Changes to a minibinder against the CRISPR-associated protein Cse2/CasB

The target was Cse2/CasB from Pseudonocardiaceae, a subunit of the type I-E CRISPR surveillance complex. Its site was a largely helical surface where small and hydrophobic side chains lay among several arginines. All structures and binding outcomes here were computed with a model, and none was measured.

Target sequence: MTETTAAPTPAWDVVASRITRIQHGYLNDRSDSVAALARLRRAAGKEPGAVFDIFEHTLAEEFSHGWNREEVSYEEAAAHHAMTLYAVHQQSSRTGMHQPGARLGRSIRKLHTGDSIKPTDPIARRFTMLGTSGDFRELTHHLRGVVQLLRAARVPLDYGLLTRQLITWQHVGGPDRVRPIWGRDFHLAPAKPQPQTDSKQNTRD

Starting binder, 71 residues: MGKKADQMTPEDEKELDDLLREALEIWKSGKGPSEFEEEFMKLIYSDEDEMTYDEQLEWHLIILELGYQKR

In silico complex, binder last:
């Protein structure tokens, strides 16, 4: 017998869905969403599993593995950081700070004023500290600082994609897979049409 | 005005956020002295839950004063 059920919902889609629901409620001044964000915000910078009253937001079947319920999973850690940092990011803003498609490297680049960026520029130094993090705790420390800068600038971020990247980063070899994506998004300008003879163009983007 | 130490209104939060945005623009420009950059980063990493409104306001104003100095 083959299984015909659909693939399980990815952890990052669960996080994105929860953030979307909380964001919608918050922007419409629902008291439960306001309270949820306040609790999540106070847990930013704390370890996954250390703050009991946010577990309804940071735990899910999709974050858990039946073969190991005794340790914090990579999905649970990523959800903790994504949810708490979203709450920090959304503070005092009347527009949604979770935005699908707002990639981390591009969002950080938007903090820089000017046409070109140099390694000595303030945001480039911050991006380098993030990208050269030696372990996950160091990464999330630098990420918290970056999110505070994004909040101040009101630059949104895709927290679903962030969750996926945080999960990937925790696996063996994960940093080597994630860093180049962030790096290209930060450093490279959007593709421009070549002034050349071949007219194979992508006009849909 | 004479704010209670532990109570912040939405207007208080907006005021602090506006000051933070002003400091952010100075930081992005690279024009402030090294003391400004150091204090701004300390603020970015601070635990807001451990500070009253009056303490946060004064710190933001000190940071801005540093940011407008040349050198």
């Amino acid at each position: 017998m083959t299984e015909t059920t659909a693939a399980p919902t990815p952890a990052w889609d669960v996080v994105a869905s929860r953030i979307t629901r909380i964001q919608h409620g918050y922007l419409n001044d629902r008291s439960d969403s306001v309270a949820a964000l306040a609790r999540l915000r106070r847990a930013a910078g704390k370890e996954p599993g250390a703050v009991f009253d946010i577990f309804e937001h940071t735990l899910a079947e999709e974050f858990s593995h039946g073969w190991n319920r005794e340790e914090v999973s990579y999905e649970e850690a990523a959800a903790h950081h994504a949810m708490t940092l979203y709450a920090v990011h959304q503070q005092s803003s009347r527009t949604g700070m979770h935005q699908p498609g707002a990639r981390l490297g591009r969002s950080i680049r938007k903090l820089h004023t000017g046409d070109s960026i140099k390694p000595t520029d303030p945001i480039a130094r911050r991006f380098t500290m993030l990208g050269t993090s030696g372990d996950f705790r160091e990464l999330t420390h630098h990420l918290r600082g970056v999110v505070q800068l994004l909040r101040a600038a009101r630059v949104p971020l895709d927290y679903g994609l962030l969750t996926r990247q945080l999960i990937t980063w925790q696996h063996v070899g994960g940093p080597d897979r994630v860093r180049p994506i962030w790096g290209r998004d930060f450093h490279l300008a959007p593709a421009k049409p070549q002034p050349q003879t071949d007219s194979k163009q992508n006009t849909r983007d | 005005m004479g704010k209670k130490a532990d109570q912040m209104t939405p207007e208080d939060e907006k005021e602090l956020d506006d000051l933070l945005r002003e400091a952010l623009e100075i930081w992005k420009s690279g024009k402030g002295p090294s003391e400004f950059e150091e204090e701004f980063m300390k603020l970015i990493y601070s635990d807001e839950d451990e500070m009253t409104y009056d303490e946060q306001l004064e710190w933001h104003l000190i940071i801005l004063e540093l940011g407008y100095q040349k050198r």

The binder's first helix laid Leu20, Leu24 and Trp27 along a target patch that included Ile123, Leu149, Ala152 and Ala153. Its second helix brought Phe40, Ile44 and Tyr45 against the target's stretch from His141 to Leu149, while its Asp17, Glu37 and Glu48 paired with target arginines. This was the initial working design, against which mutants were compared until one replaced it.

Leu20Ala + Arg21Phe made predicted affinity fall sharply. Both original residues, in the binder's first helix, had rested against the target's Ala152, with Arg21 also near the like charge of the target's Arg154. The mutant could not be placed reliably, and the effects of the two changes could not be separated.

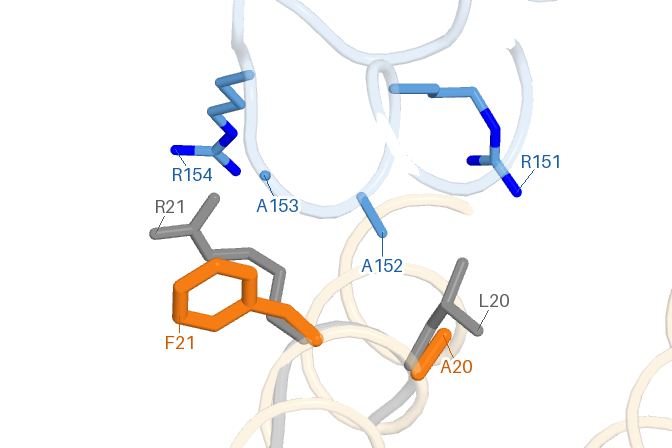
Leu20Ala + Arg21Phe laid onto the earlier pose near target Ala152 and Arg154, with old side chains gray, new ones orange and target residues blue. In every panel, a dashed line is a polar contact in that particular model; some don't hold up in repeat predictions, and the text doesn't count them.

With Leu20Trp, the modelled interface deteriorated badly. Leucine's contact with the target's Ala152 gave way to an uncertain binding arrangement, perhaps because the broad, rigid indole did not fit the space.

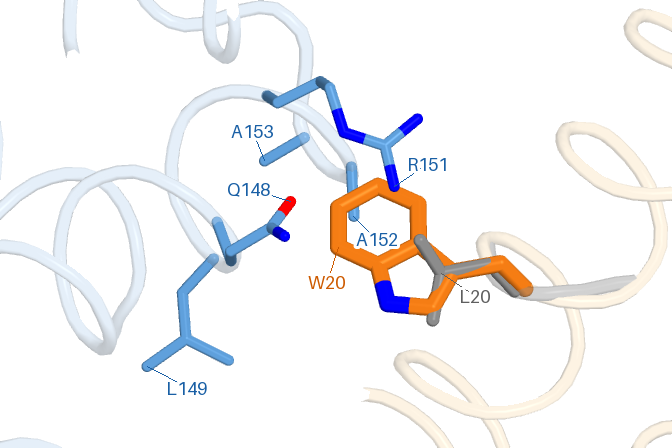
Leu20Trp superimposed on the earlier pose, beside target Gln148, Leu149 and Ala152.

Leu20Ala alone also brought a steep fall in predicted affinity. With only a methyl group left to face the target's Ala152, no dependable pose emerged. This change could therefore account for the earlier pair's result without Arg21Phe, and the position seemed to need a hydrophobic side chain of intermediate size.

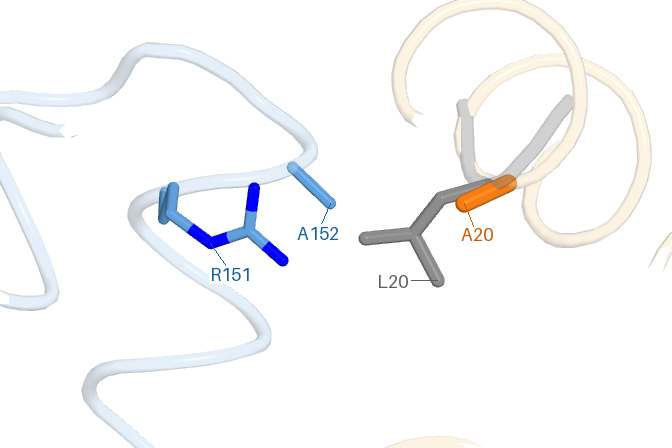
Leu20Ala laid onto the earlier pose, with target Arg151 and Ala152.

Glu13Trp raised predicted affinity. Near the start of the first helix, the glutamate had only grazed the target's Ser92, whereas tryptophan lay against the target's Arg41 and Gln91. An indole can cover the flat ends and aliphatic stems of such side chains, which probably outweighed the binder's Lys28 losing contact with the target's Leu111. This mutant became the working design.

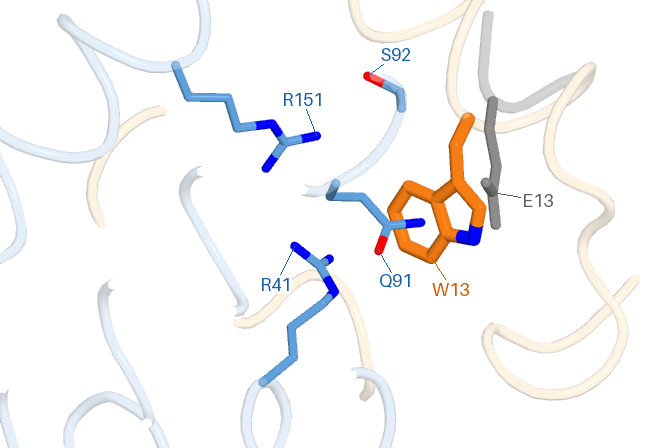
Glu13Trp among target Arg41, Gln91, Ser92 and Arg151.

The modelled interface deteriorated greatly with Glu37Leu + Asp47Glu, and the binder's position became uncertain. Glu37, in the second helix, had formed a salt bridge with the target's Arg125, while Asp47, in the following loop, had hardly reached the target's Lys46. Removing the bridging charge was the likelier cause, though neither change was tested alone.

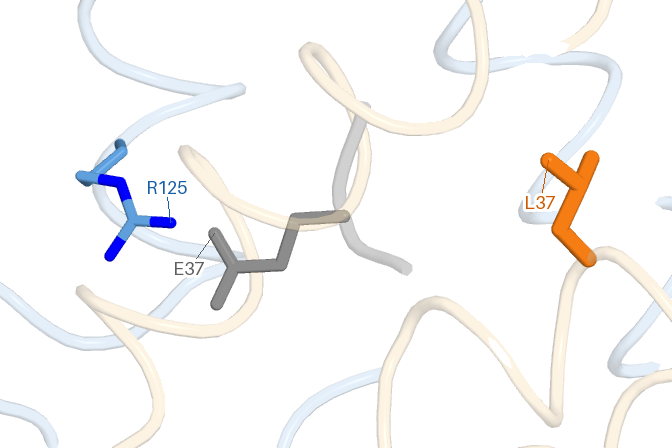
Glu37Leu superimposed on the earlier pose, opposite target Arg125.

Glu48Leu lowered predicted affinity severely. From the loop after the second helix, the glutamate had bridged the target's Arg41 and Arg151. Leucine could not neutralize these neighbouring positive charges, which may be why the mutant found no settled pose.

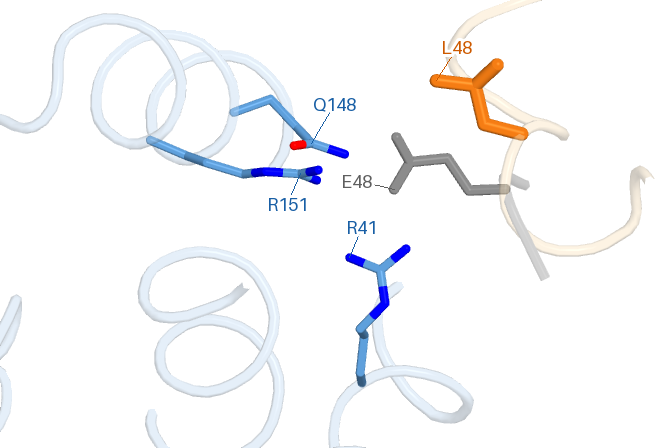
Glu48Leu laid onto the earlier pose, with target Arg41, Gln148 and Arg151.

For Asp17Thr, too, the fall in predicted affinity was large. This first-helix aspartate had formed salt bridges with the target's Arg151 and Arg154, and the mutant could not be docked with confidence. Threonine's neutral hydroxyl was apparently a poor substitute for a carboxylate.

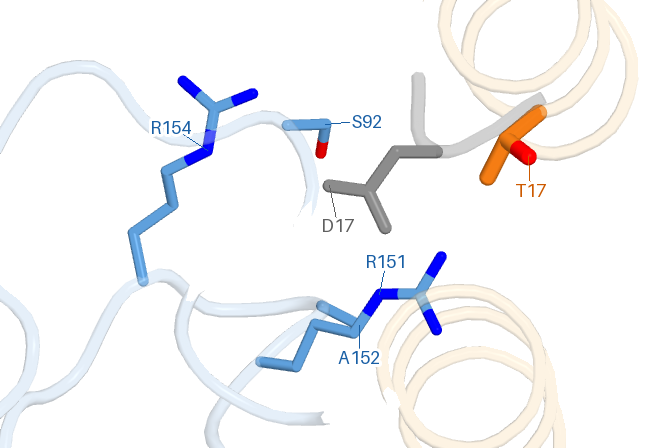
Asp17Thr superimposed on the earlier pose, near target Arg151 and Arg154.

Glu37Asp + Tyr45Glu caused a marked deterioration of the modelled interface. The shorter acid at 37 kept its salt bridge to the target's Arg125. Tyr45, in the second helix, had covered the target's His141 and Gly145 and made hydrogen bonds to Arg126, Arg144 and the His141 backbone. Glutamate formed a salt bridge with Arg126 and still touched His141, but gave up the rest. Elsewhere, the binder's Ser46 backbone bonded to the target's Arg144 and its Lys28 reached the target's Ile123. The missing ring was the likelier problem, although the pairing left that unproven.

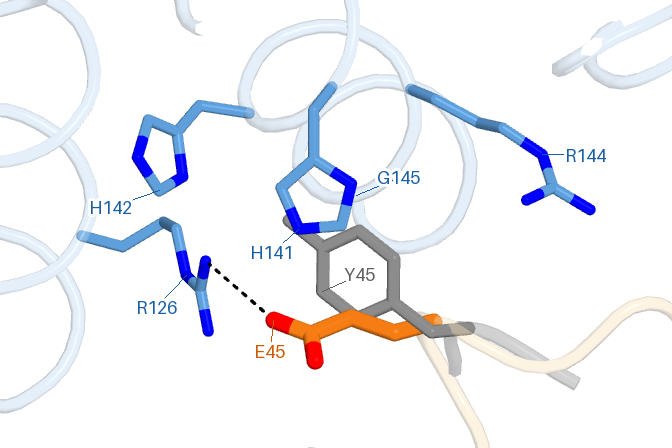
Tyr45Glu beside target Arg126, His141, Arg144 and Gly145.

Predicted affinity dropped far below that of the working design with Trp13Gln + Glu48Gln, and no reliable pose remained. The binder lost both the ring against the target's Arg41 and Gln91 and the charge between the target's Arg41 and Arg151. Either loss could have been responsible.

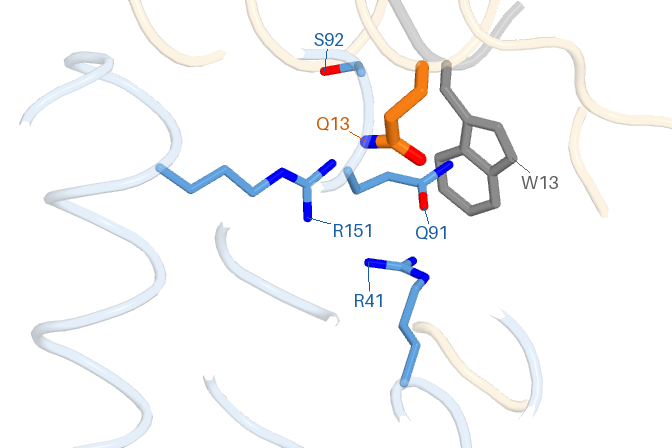
Trp13Gln laid onto the earlier pose, near target Arg41, Gln91 and Ser92.

Tyr45Thr made the modelled interface deteriorate substantially. Threonine kept contact with the target's His141 but lost tyrosine's hydrogen bonds and its cover of Gly145. The binder's Ser46, Asp47 and Asp49 gained polar contacts, while its Asp17 parted from the target's Arg154. As a lone change, this supported the importance of tyrosine, whose flat ring can lie close over a helical glycine.

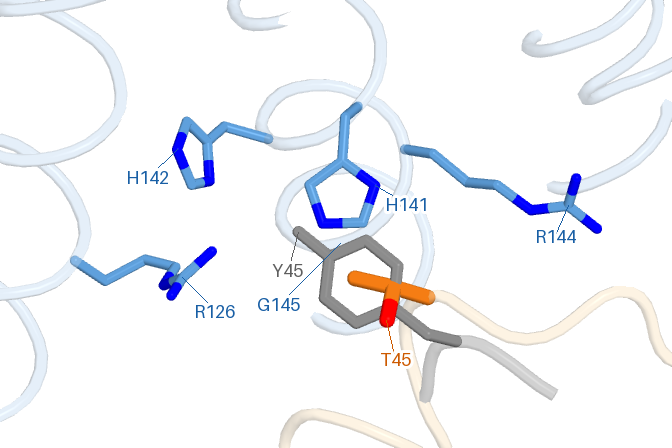
Tyr45Thr with target Arg126, His141, Arg144 and Gly145.

Arg21Ile sent predicted affinity sharply down. Isoleucine still touched the target's Ala152 and removed the like charge near Arg154, but it lost arginine's hydrogen bond to the Ala152 backbone. The binder's Tyr45 also traded its bond to the target's His141 backbone for one to His142. A branched, nonpolar residue may suit this edge poorly, though the contacts did not fully explain so large a fall.

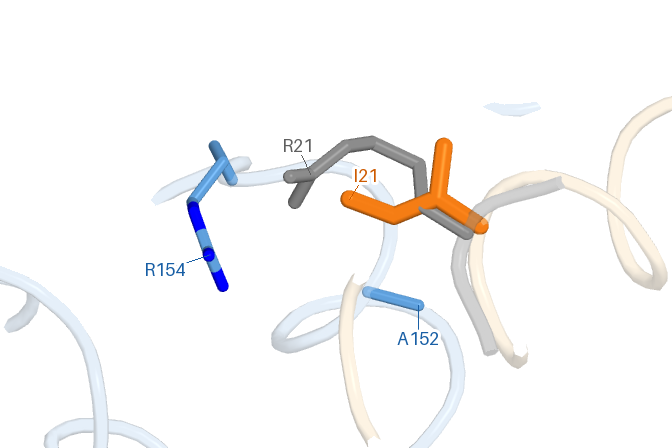
Arg21Ile next to target Ala152 and Arg154.

The modelled interface improved with Met8Phe + Leu24Phe. Neither residue at loop position 8 made lasting contact with the target. In the first helix, Phe24 kept leucine's contacts with the target's Ala152 and Ala153 and extended to Leu111 and Leu149. The binder's Trp13 also reached the target's Ser92, while its Lys28 lost a hydrogen bond to the target's Leu111 backbone. Fuller coverage of the hydrophobic patch was the probable benefit, but Phe24 was not tested alone. Both changes entered the working design.

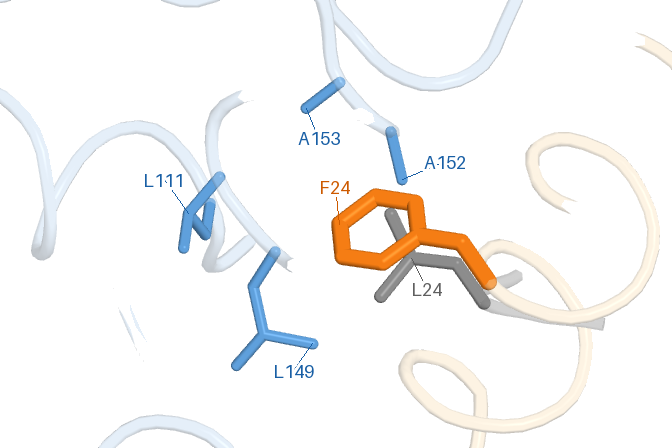
Leu24Phe against target Leu111, Leu149, Ala152 and Ala153.

Asp17Lys produced a steep fall in predicted affinity and left the pose unresolved. Aspartate had bonded to the target's Ser92 as well as bridging Arg151 and Arg154. Lysine presumably turned that attraction into repulsion, consistent with the need for an acid that threonine had suggested.

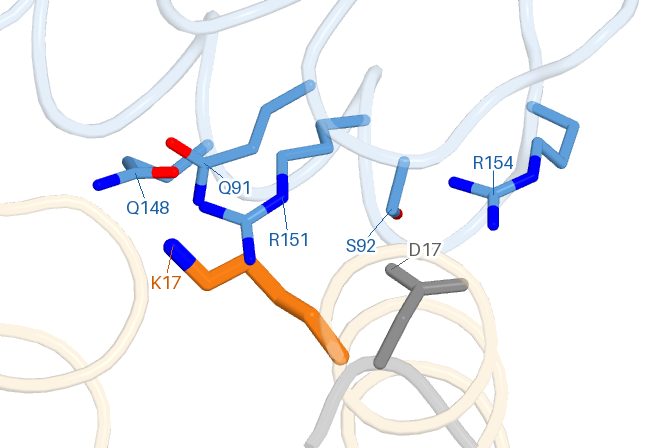
Asp17Lys superimposed on the earlier pose, near target Ser92, Arg151 and Arg154.

Predicted affinity rose with Leu20Met. Methionine only brushed the target's Ala152, so direct contact did not explain the gain. Elsewhere, the binder's Lys28 regained its bond to the target's Leu111 backbone and its Tyr45 settled against the target's Arg144. A flexible side chain of roughly leucine's volume may have let the helices seat better, where alanine was too small and tryptophan too bulky. The change was carried into the working design.

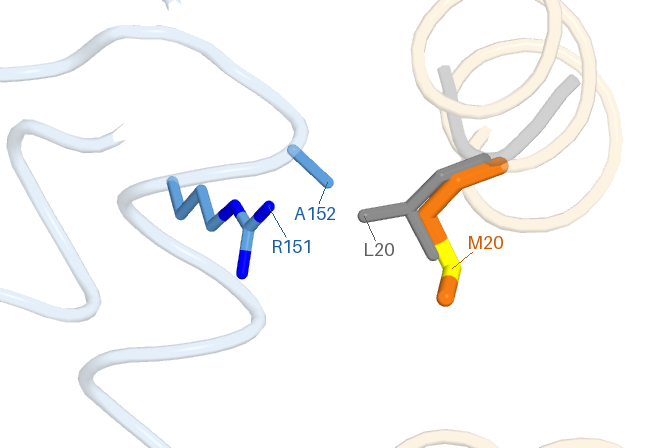
Leu20Met beside target Arg151 and Ala152.

With Asp49Lys, the modelled interface deteriorated severely. This loop aspartate had formed a salt bridge with the target's Arg41 and leaned on Arg42. The mutant had no trustworthy pose, plausibly because lysine brought another positive charge to these arginines.

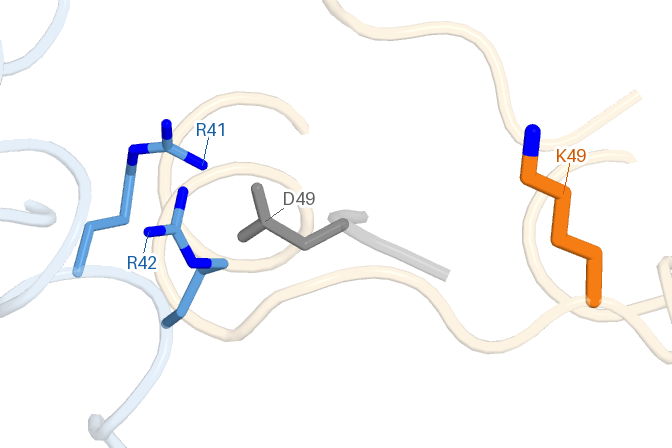
Asp49Lys laid onto the earlier pose, facing target Arg41 and Arg42.

Arg21Gln left predicted affinity about level. Arginine had by then been resting on the target's Ala153, and glutamine made only slight contact with Ala152. The positive charge thus seemed dispensable, and together with the isoleucine result this hinted at a preference for a long, polar side chain. The working design kept Arg21.

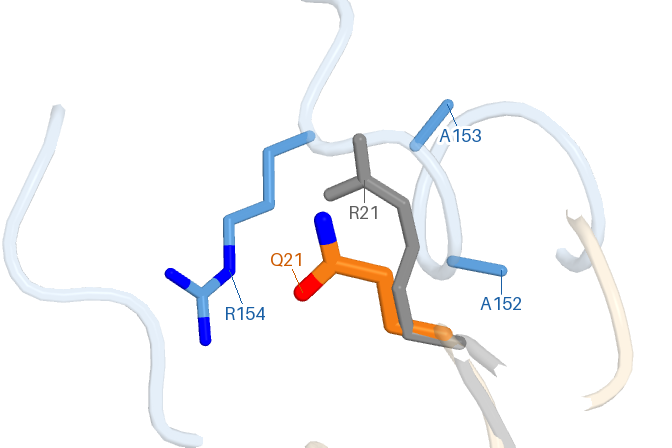
Arg21Gln near target Ala152, Ala153 and Arg154.

The best design overall carried Met8Phe + Glu13Trp + Leu20Met + Leu24Phe. Its predicted affinity was far above that of the start, and its interface was modelled with confidence.

Final sequence: MGKKADQFTPEDWKELDDLMREAFEIWKSGKGPSEFEEEFMKLIYSDEDEMTYDEQLEWHLIILELGYQKR

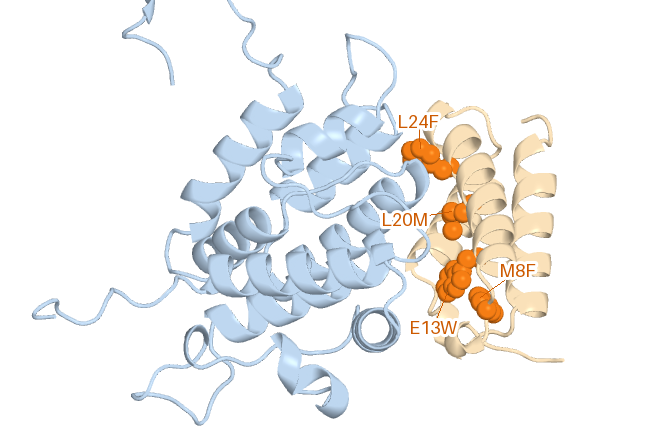
The final complex, with the target pale blue, the binder pale orange and side chains that differ from the start as orange spheres.

Against this target, the predictions favored a hydrophobic centre bordered by acids. On the binder, they favored tryptophan at 13 against the target's Arg41 and Gln91, tyrosine at 45 over its His141 and Gly145, and probably phenylalanine at 24 across its leucine and alanine patch. The binder's Trp27, Phe40, Met41 and Ile44 completed the packing but were never varied. Position 20 did best with methionine, and position 21 accepted arginine or glutamine.

The predictions also favored keeping the binder's Asp17, Glu48 and Asp49 opposite the target's Arg41, Arg151 and Arg154, and, less certainly, an acid at 37 opposite its Arg125. They argued against neutralizing or reversing those charges, giving up the ring at 45, putting isoleucine at 21, or making position 20 much smaller or larger.